# Substitutions in a nanobody directed at an HSP90-like ATPase domain

A phenylalanine on a β-strand was the sole aromatic residue of the site studied here, a surface of strands, helices and loops on a histidine kinase/HSP90-like ATPase domain-containing protein. The binder was a nanobody (VHH). However plausible, the structures and binding effects described are predictions, and none was measured.

Target sequence: MPPDARPEARREASPSVALEVPAGAEFEPLVRLVLGGVGARAEMALEDLDDLQLAVERLLAEAASDGRTRLTCDVRPGSVRTRVGPLRADVIATALQGDEPPPEELGLRRVLETVVDSFGVEPDADRVDDNVVVVLEKRVRDA

Starting nanobody: DVQLQASGGGSVQAGGSLRLSCVASQNTRPPLEMGWYRQVPGSQRERVALISVFNEEYAGSVEGRFTISRDNAKNSIYLQMNNLKPEDSAVYYCRAFSPGYYWGQGTQVTVSS

Co-folded model of the target and the binder:
């Protein structure tokens, strides 16, 4: 099995906050609190922070892998970039296809397209074929 | 339901260059992640290069010699392979996450000493 990531090939360092907790609903308030703190450091407007929190909460509710939840927030010039994972790749693939539940519910893709400025997918470092990391970019006005 | 068409393989002398192309079918959205893998018969498929919305990654064995790039308007990625070595000989496959993983047909690269 070849090595996965080459983390030494990086862009200019920026402040980051990382959280790793056991998966489960009992840790959702901690995730929300950490995002609140990141938003405060980045001087995010409250509606933008609510949007970011909704995106993260939906990702974890839909696709969190059993075991651990990792959240990495990078405060960048003019944006906050958040990596959420490990998430189950097959569940994320299904959720993003657009064949979502009945119209009275917002699907994951629609939520992400609405509440963040862009998003991407990267392989998970530990389980490259089973899990992915979703990367969210939320811009900060007047940064 | 994404179809990937890889091309650009061939034979070249050591030290030479090749450029691989991979075109994803024209769906409504570009793939979220694409990459190149290679395989020598009898071995596991090895990740060569990856491009996503925010990041590019390379295997250590090709860093500095290979460059991945993307043209979202054409739903395409490219792999520029410079200073090729006999060890680079393999079948090269592209892969996309769009959502879900899809593989293209391989293209053979052969580097003679």
């Amino acid at each position: 099995m070849p090595p996965d990531a080459r983390p030494e090939a990086r862009r200019e360092a920026s402040p980051s906050v990382a959280l790793e907790v056991p998966a489960g609903a009992e840790f959702e308030p901690l995730v929300r609190l950490v995002l609140g703190g990141v938003g405060a450091r980045a001087e995010m407007a409250l509606e933008d922070l609510d949007d970011l929190q909704l995106a993260v909460e939906r990702l974890l509710a839909e696709a969190a892998s059993d075991g651990r939840t990792r959240l990495t927030c990078d405060v960048r010039p003019g944006s906050v970039r958040t990596r959420v994972g490990p998430l189950r790749a097959d569940v994320i693939a299904t959720a993003l296809q657009g064949d979502e539940p009945p119209p009275e519910e917002l699907g994951l893709r629609r939520v992400l397209e609405t509440v963040v400025d862009s998003f991407g997918v990267e392989p998970d470092a530990d389980r490259v074929d089973d899990n992915v990391v979703v990367v969210l970019e939320k811009r900060v006005r007047d940064a | 339901d994404v179809q990937l068409q890889a091309s650009g393989g061939g034979s070249v002398q050591a030290g030479g260059s090749l450029r691989l192309s991979c075109v994803a079918s024209q769906n409504t959205r570009p793939p979220l992640e694409m990459g190149w893998y290679r395989q020598v018969p009898g071995s596991q498929r090895e990740r060569v290069a990856l491009i996503s919305v925010f990041n590019e990654e390379y295997a250590g064995s090709v860093e500095g010699r290979f460059t991945i790039s993307r043209d979202n308007a054409k739903n395409s990625i490219y792999l520029q392979m410079n200073n090729l070595k006999p060890e680079d000989s393999a079948v090269y496959y592209c892969r996309a996450f769009s959502p879900g993983y899809y593989w293209g047909q391989g293209t053979q690269v052969t580097v003679s000493s």

Numbering is sequential along each chain and follows no antibody scheme. All substitutions were in the binder, and each mutant was built on and compared with the running best, initially the starting nanobody.

## 1. R29D+L32N+F54N

In CDR1, Arg29 lay against target Arg109 and formed a salt bridge with Glu113, while Leu32 touched target Phe119 and Val121. In CDR2, Phe54 rested among target Arg81, Ser118, Phe119, Val135 and Glu137. In the presence of these substitutions, predicted binding was greatly diminished. No reliable pose emerged, possibly because two hydrophobic side chains were lost, although no single change could be blamed.

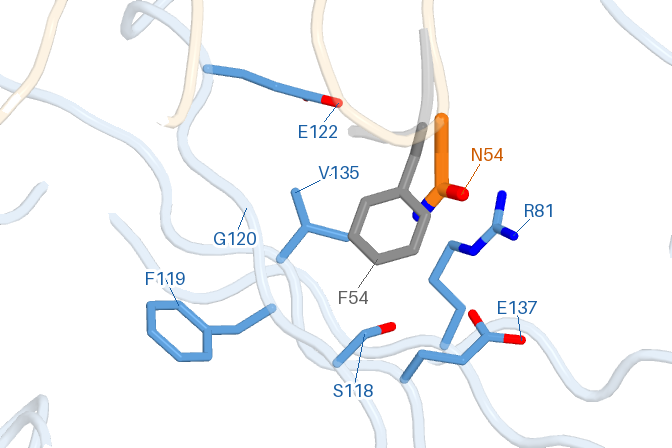
F54N overlaid on the earlier pose near target Arg81, Phe119 and Val135, with the old side chain gray, the new one orange and target residues blue. Throughout, dashed lines are the polar contacts of just the one model drawn; the description keeps to bonds found in a majority of the models.

## 2. R29E+G100N

This mutant reversed the charge of Arg29, beside target Arg109 and Glu113, and replaced Gly100 of CDR3, which grazed target Ala93. What the pair did to modelled binding was weaken it severely. The complex became uncertain; repulsion from Glu113 may have contributed, but was not isolated.

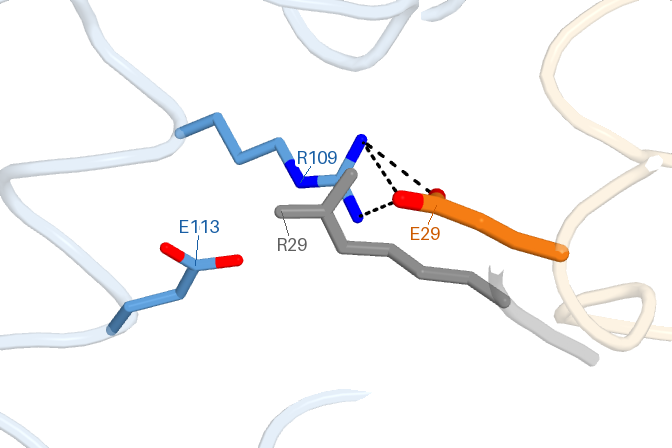
R29E beside target Arg109 and Glu113.

## 3. Y58D

Tyr58 of CDR2 had no persistent contact with the target. Put simply, Y58D was predicted to make the nanobody stick less tightly. The mutant could not be placed reliably, and direct contacts did not explain the loss.

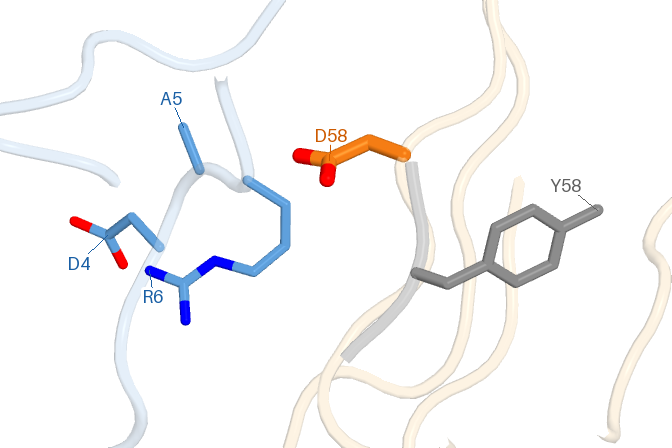
Y58D overlaid on the earlier pose, with target Asp4, Ala5 and Arg6.

## 4. N55V+Y101H

Asn55 of CDR2 brushed target Glu122, and Tyr101 of CDR3 leaned on target Ala89 and Val132. With both substitutions present, computed binding fell sharply. No dependable pose remained. Histidine may have covered the nonpolar patch less well, though N55V could also have been responsible.

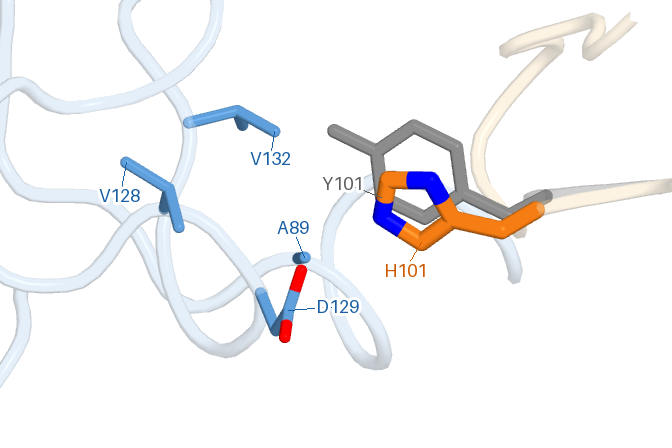
Y101H overlaid on the earlier pose, with target Ala89, Val128, Asp129 and Val132.

## 5. L32V+F54I+F97T

Leu32 and Phe54 both met target Phe119, while Phe97 of CDR3 touched target Ile92, Ala93, Val121 and Val132. The predicted effect of replacing all three was to weaken binding greatly. The arrangement was unresolved, perhaps because the smaller, β-branched side chains together left gaps in the interface.

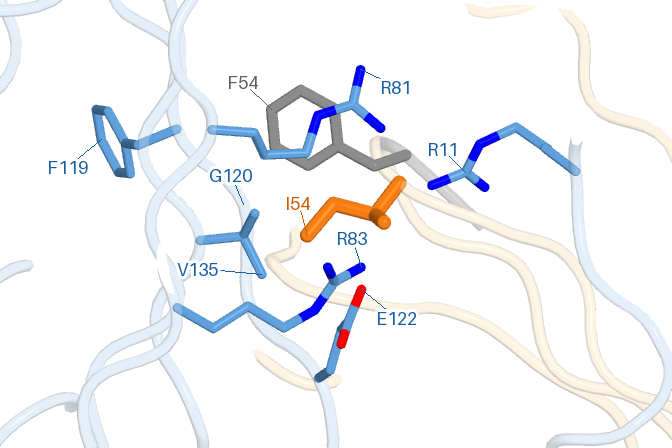
F54I overlaid on the earlier pose, near target Arg81, Phe119 and Val135.

## 6. F54Y

This substitution added only a hydroxyl to Phe54, whose ring lay against the target strands around Phe119 and Val135. In short, the nanobody was expected to hold on far less tightly. No convincing pose was found, suggesting that this patch could not accommodate the extra length or polarity.

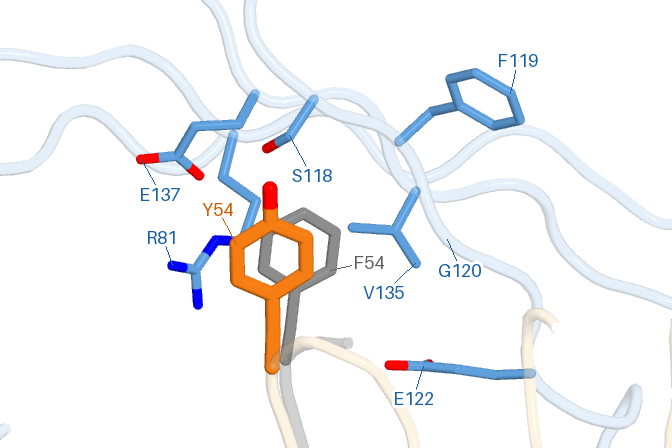
F54Y overlaid on the earlier pose, near target Arg81, Phe119, Val135 and Glu137.

## 7. S98Y

Ser98 of CDR3 made no lasting target contact. In the presence of S98Y, predicted binding was enhanced. Tyr98 made no lasting contact either, and binder Phe97 lost its packing against target Ile92, so the contacts left the gain unexplained. This mutant became the running best.

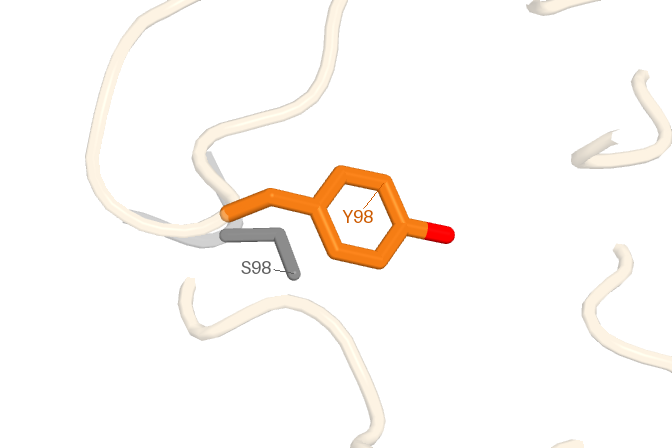
S98Y, with no target residue near enough to be drawn.

## 8. E33W+F54R

Glu33 of CDR1 touched target Pro123, and Phe54 occupied the patch that included target Arg81 and Phe119. What these substitutions did to computed binding was weaken it markedly. The pose was uncertain. A positive charge near Arg81 was a plausible cause, although the bulky tryptophan could not be excluded.

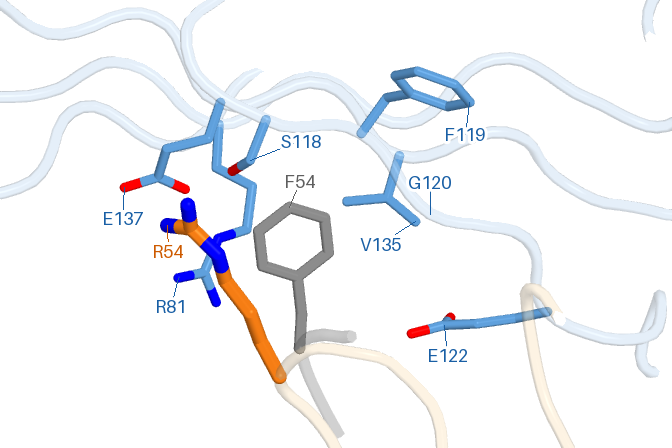
F54R overlaid on the earlier pose, near target Arg81, Phe119 and Glu137.

## 9. F54L

Leucine replaced the Phe54 ring that lay against target Phe119, Val135 and their neighbours. Put simply, F54L made the modelled nanobody stick much less tightly. No trustworthy pose resulted, implying that hydrophobicity alone was insufficient and that the ring's size or flatness mattered.

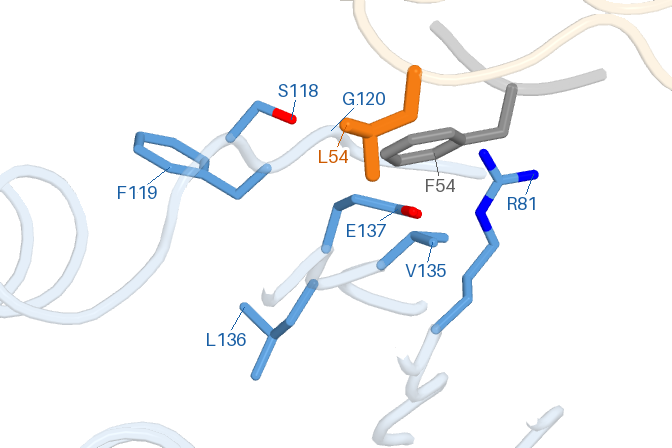
F54L among target Arg81, Phe119, Val135 and Glu137.

## 10. S52N+F54L+P99D

Ser52 of CDR2 hydrogen-bonded to target Glu122, Phe54 covered its strand patch, and Pro99 of CDR3 met target Ala93, Leu96 and Gln97 on a helix. With the three substitutions present, predicted binding was diminished.

Asn52 bonded to the backbone of target Val121, Leu54 retained only target Phe119, Val135 and Glu137, and Asp99 skimmed the helix. Binder Arg29 and Pro30 gained contact with target Gln97, and Leu32 with target Leu96, while Val53 left target Gly120. The added helix contacts may explain why the loss was milder than with F54L alone.

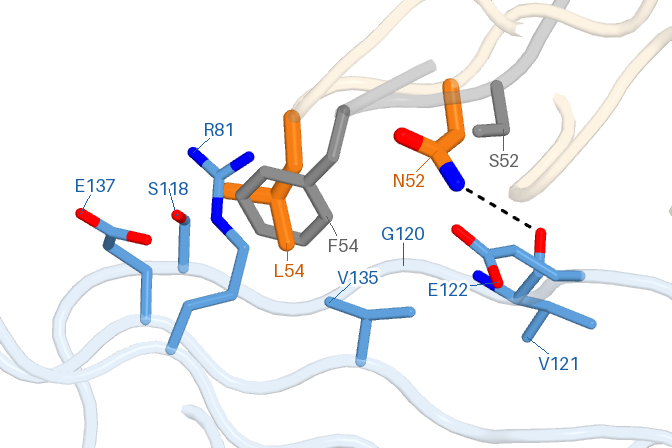
F54L and S52N, with target Arg81, Val121, Glu122, Val135 and Glu137.

## 11. S52K+F54R

Basic residues replaced Ser52, the partner of target Glu122, and Phe54, the neighbour of target Arg81. Their computed effect was to weaken binding severely. No clear pose emerged, suggesting that any attraction to the target's glutamates failed to offset the lost packing and hydrogen bond.

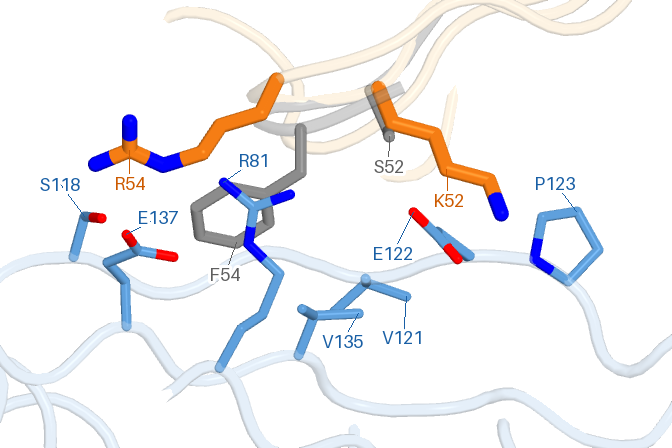
F54R and S52K overlaid on the earlier pose, near target Arg81, Glu122 and Glu137.

## 12. S52N

Here Ser52, with its hydrogen bond to target Glu122, was replaced alone. In brief, S52N was predicted to loosen the nanobody's hold greatly. Its position became uncertain. Asparagine may have been too large to fit without the rearranged contacts seen in mutant 10.

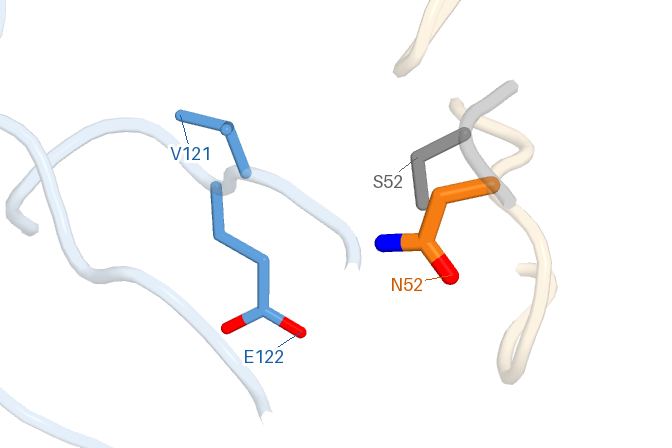
S52N beside target Val121 and Glu122.

## 13. P30G

Pro30 of CDR1 had no stable target contact. In the presence of P30G, modelled binding was much diminished. No reliable pose was obtained, and contacts offered no explanation; glycine may have relaxed a loop that proline held in shape.

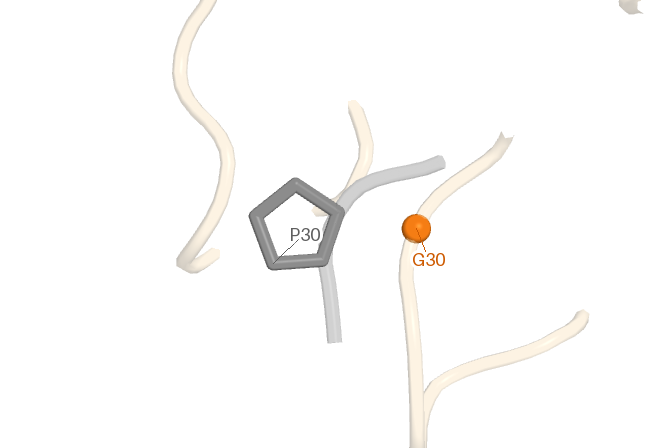
P30G, with no target residue close enough to be shown.

## 14. G100I

Gly100 only grazed target Ala93. What G100I did to predicted binding was weaken it substantially. The complex was unresolved, perhaps because a bulky, β-branched residue distorted CDR3 or crowded the target helix.

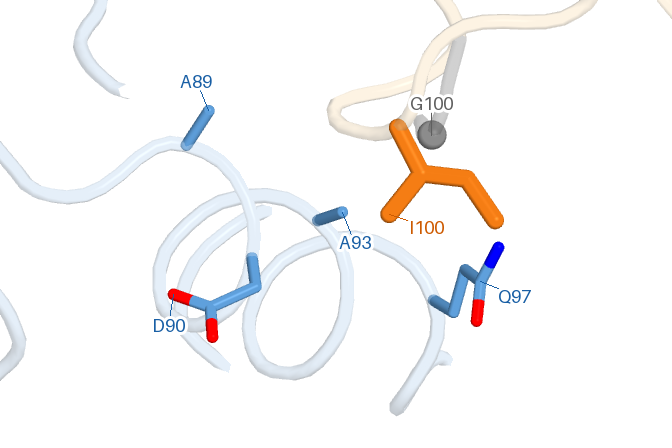
G100I overlaid on the earlier pose, with target Ala89, Asp90, Ala93 and Gln97.

## 15. E33F+G100E+Y102K

Glu33 touched target Pro123, Gly100 brushed target Ala93, and Tyr102 of CDR3 had no regular partner on the target. Put simply, the combination was predicted to make the nanobody stick more tightly.

Phe33 spread across target Val121, Glu122, Pro123 and Val132, whereas Glu100 and Lys102 made no persistent contacts. Binder Pro30 and Leu32 gained backbone hydrogen bonds to target Gln97, and Leu32 reached target Leu96. Binder Ser52 and Arg95 lost hydrogen bonds to target Glu122 and Val128, respectively, and Pro99 left target Leu96. Aromatic coverage of a largely nonpolar patch was a likely contributor, though not isolated. All three substitutions joined S98Y in the running best.

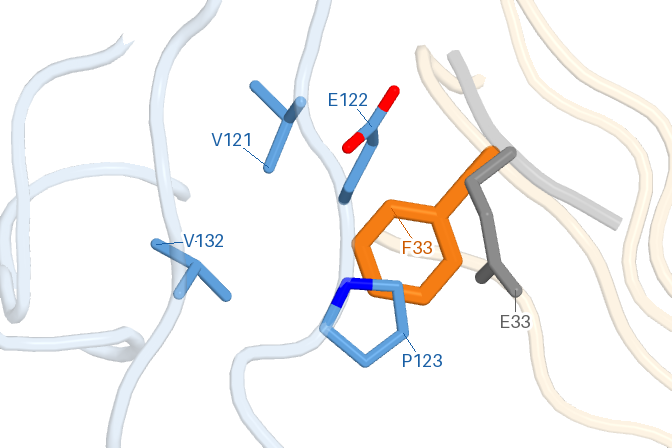
E33F against target Val121, Glu122, Pro123 and Val132.

## 16. F97L+P99D

Phe97 now touched target Ile92, Ala93, Gln97, Val121 and Val132, and Pro99 met target Ala93, Thr94 and Gln97. With both substitutions present, computed binding was enhanced.

Leu97 kept only target Ala93, and Asp99 scarcely reached the helix. Binder Leu32 gained target Ala93 but lost Phe119 and its hydrogen bond to Gln97, while Tyr101 gained target Asp129. These sparser contacts did not readily explain the improvement. Both substitutions were carried into the running best.

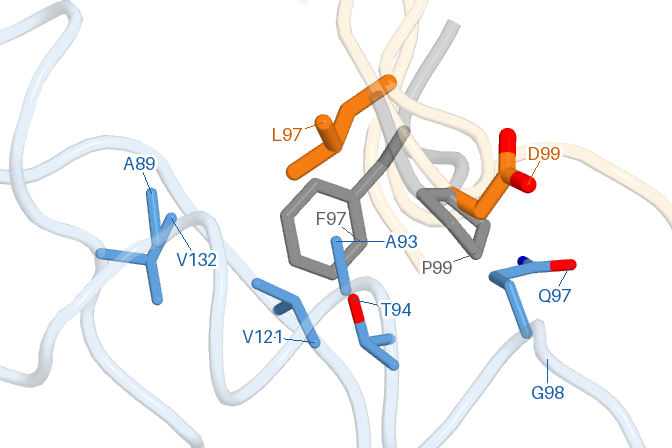
F97L and P99D, with target Ala93, Thr94, Gln97, Val121 and Val132.

## 17. E57Q

Glu57 of CDR2 had no sustained target contact. What E57Q did to predicted binding was weaken it. Gln57 and Ser52 both gained hydrogen bonds to target Glu122, and Tyr101 exchanged target Asp129 for Ala89. However, Arg29 no longer lay against target Arg109, nor Phe33 against target Val132. The lost packing may have outweighed the new bonds, and the substitution was not retained.

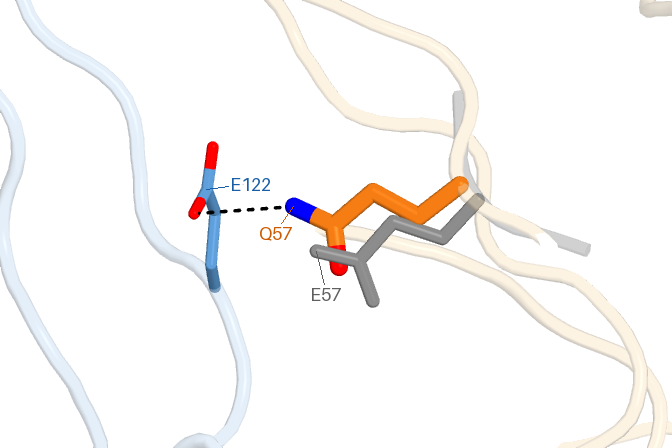
E57Q beside target Glu122.

## The resulting design and the target's preferences

The best design overall was mutant 16, carrying E33F+F97L+S98Y+P99D+G100E+Y102K. It had a confidently modelled interface and was predicted to bind far better than the starting nanobody.

Final sequence: DVQLQASGGGSVQAGGSLRLSCVASQNTRPPLFMGWYRQVPGSQRERVALISVFNEEYAGSVEGRFTISRDNAKNSIYLQMNNLKPEDSAVYYCRALYDEYKWGQGTQVTVSS

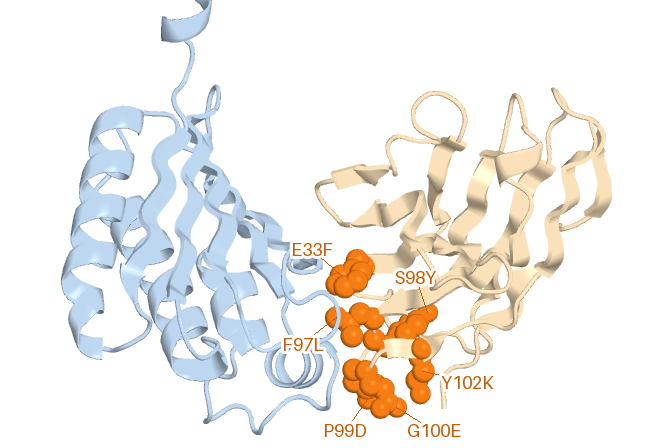
The final complex, with the target pale blue, the binder pale orange and side chains that differ from the start as orange spheres.

The predictions favored hydrophobic coverage of the target strands by two binder phenylalanines: Phe54 beside target Phe119 and Val135, and Phe33 over target Val121, Pro123 and Val132. Binder Leu50 and Val53 extended this surface, while the aliphatic Leu32 and Leu97 met the target helix at Ala93. Around this core, binder Arg29 lay against target Gln97 and Arg109, the Pro30 backbone bonded to target Gln97, and Arg95 formed a salt bridge with target Asp129, which binder Tyr101 also touched.

Single substitutions in the binder supported phenylalanine at 54, proline at 30, a small serine at 52, glutamate at 57 and tyrosine at 58 and 98, several of which had no steady target contact when tested. Phe33, Leu97, Asp99, Glu100 and Lys102 were supported only in combination. The predictions disfavored isoleucine at 100, both mutants with an acidic residue at 29 and, most consistently, every mutant that replaced Phe54, even with tyrosine or leucine.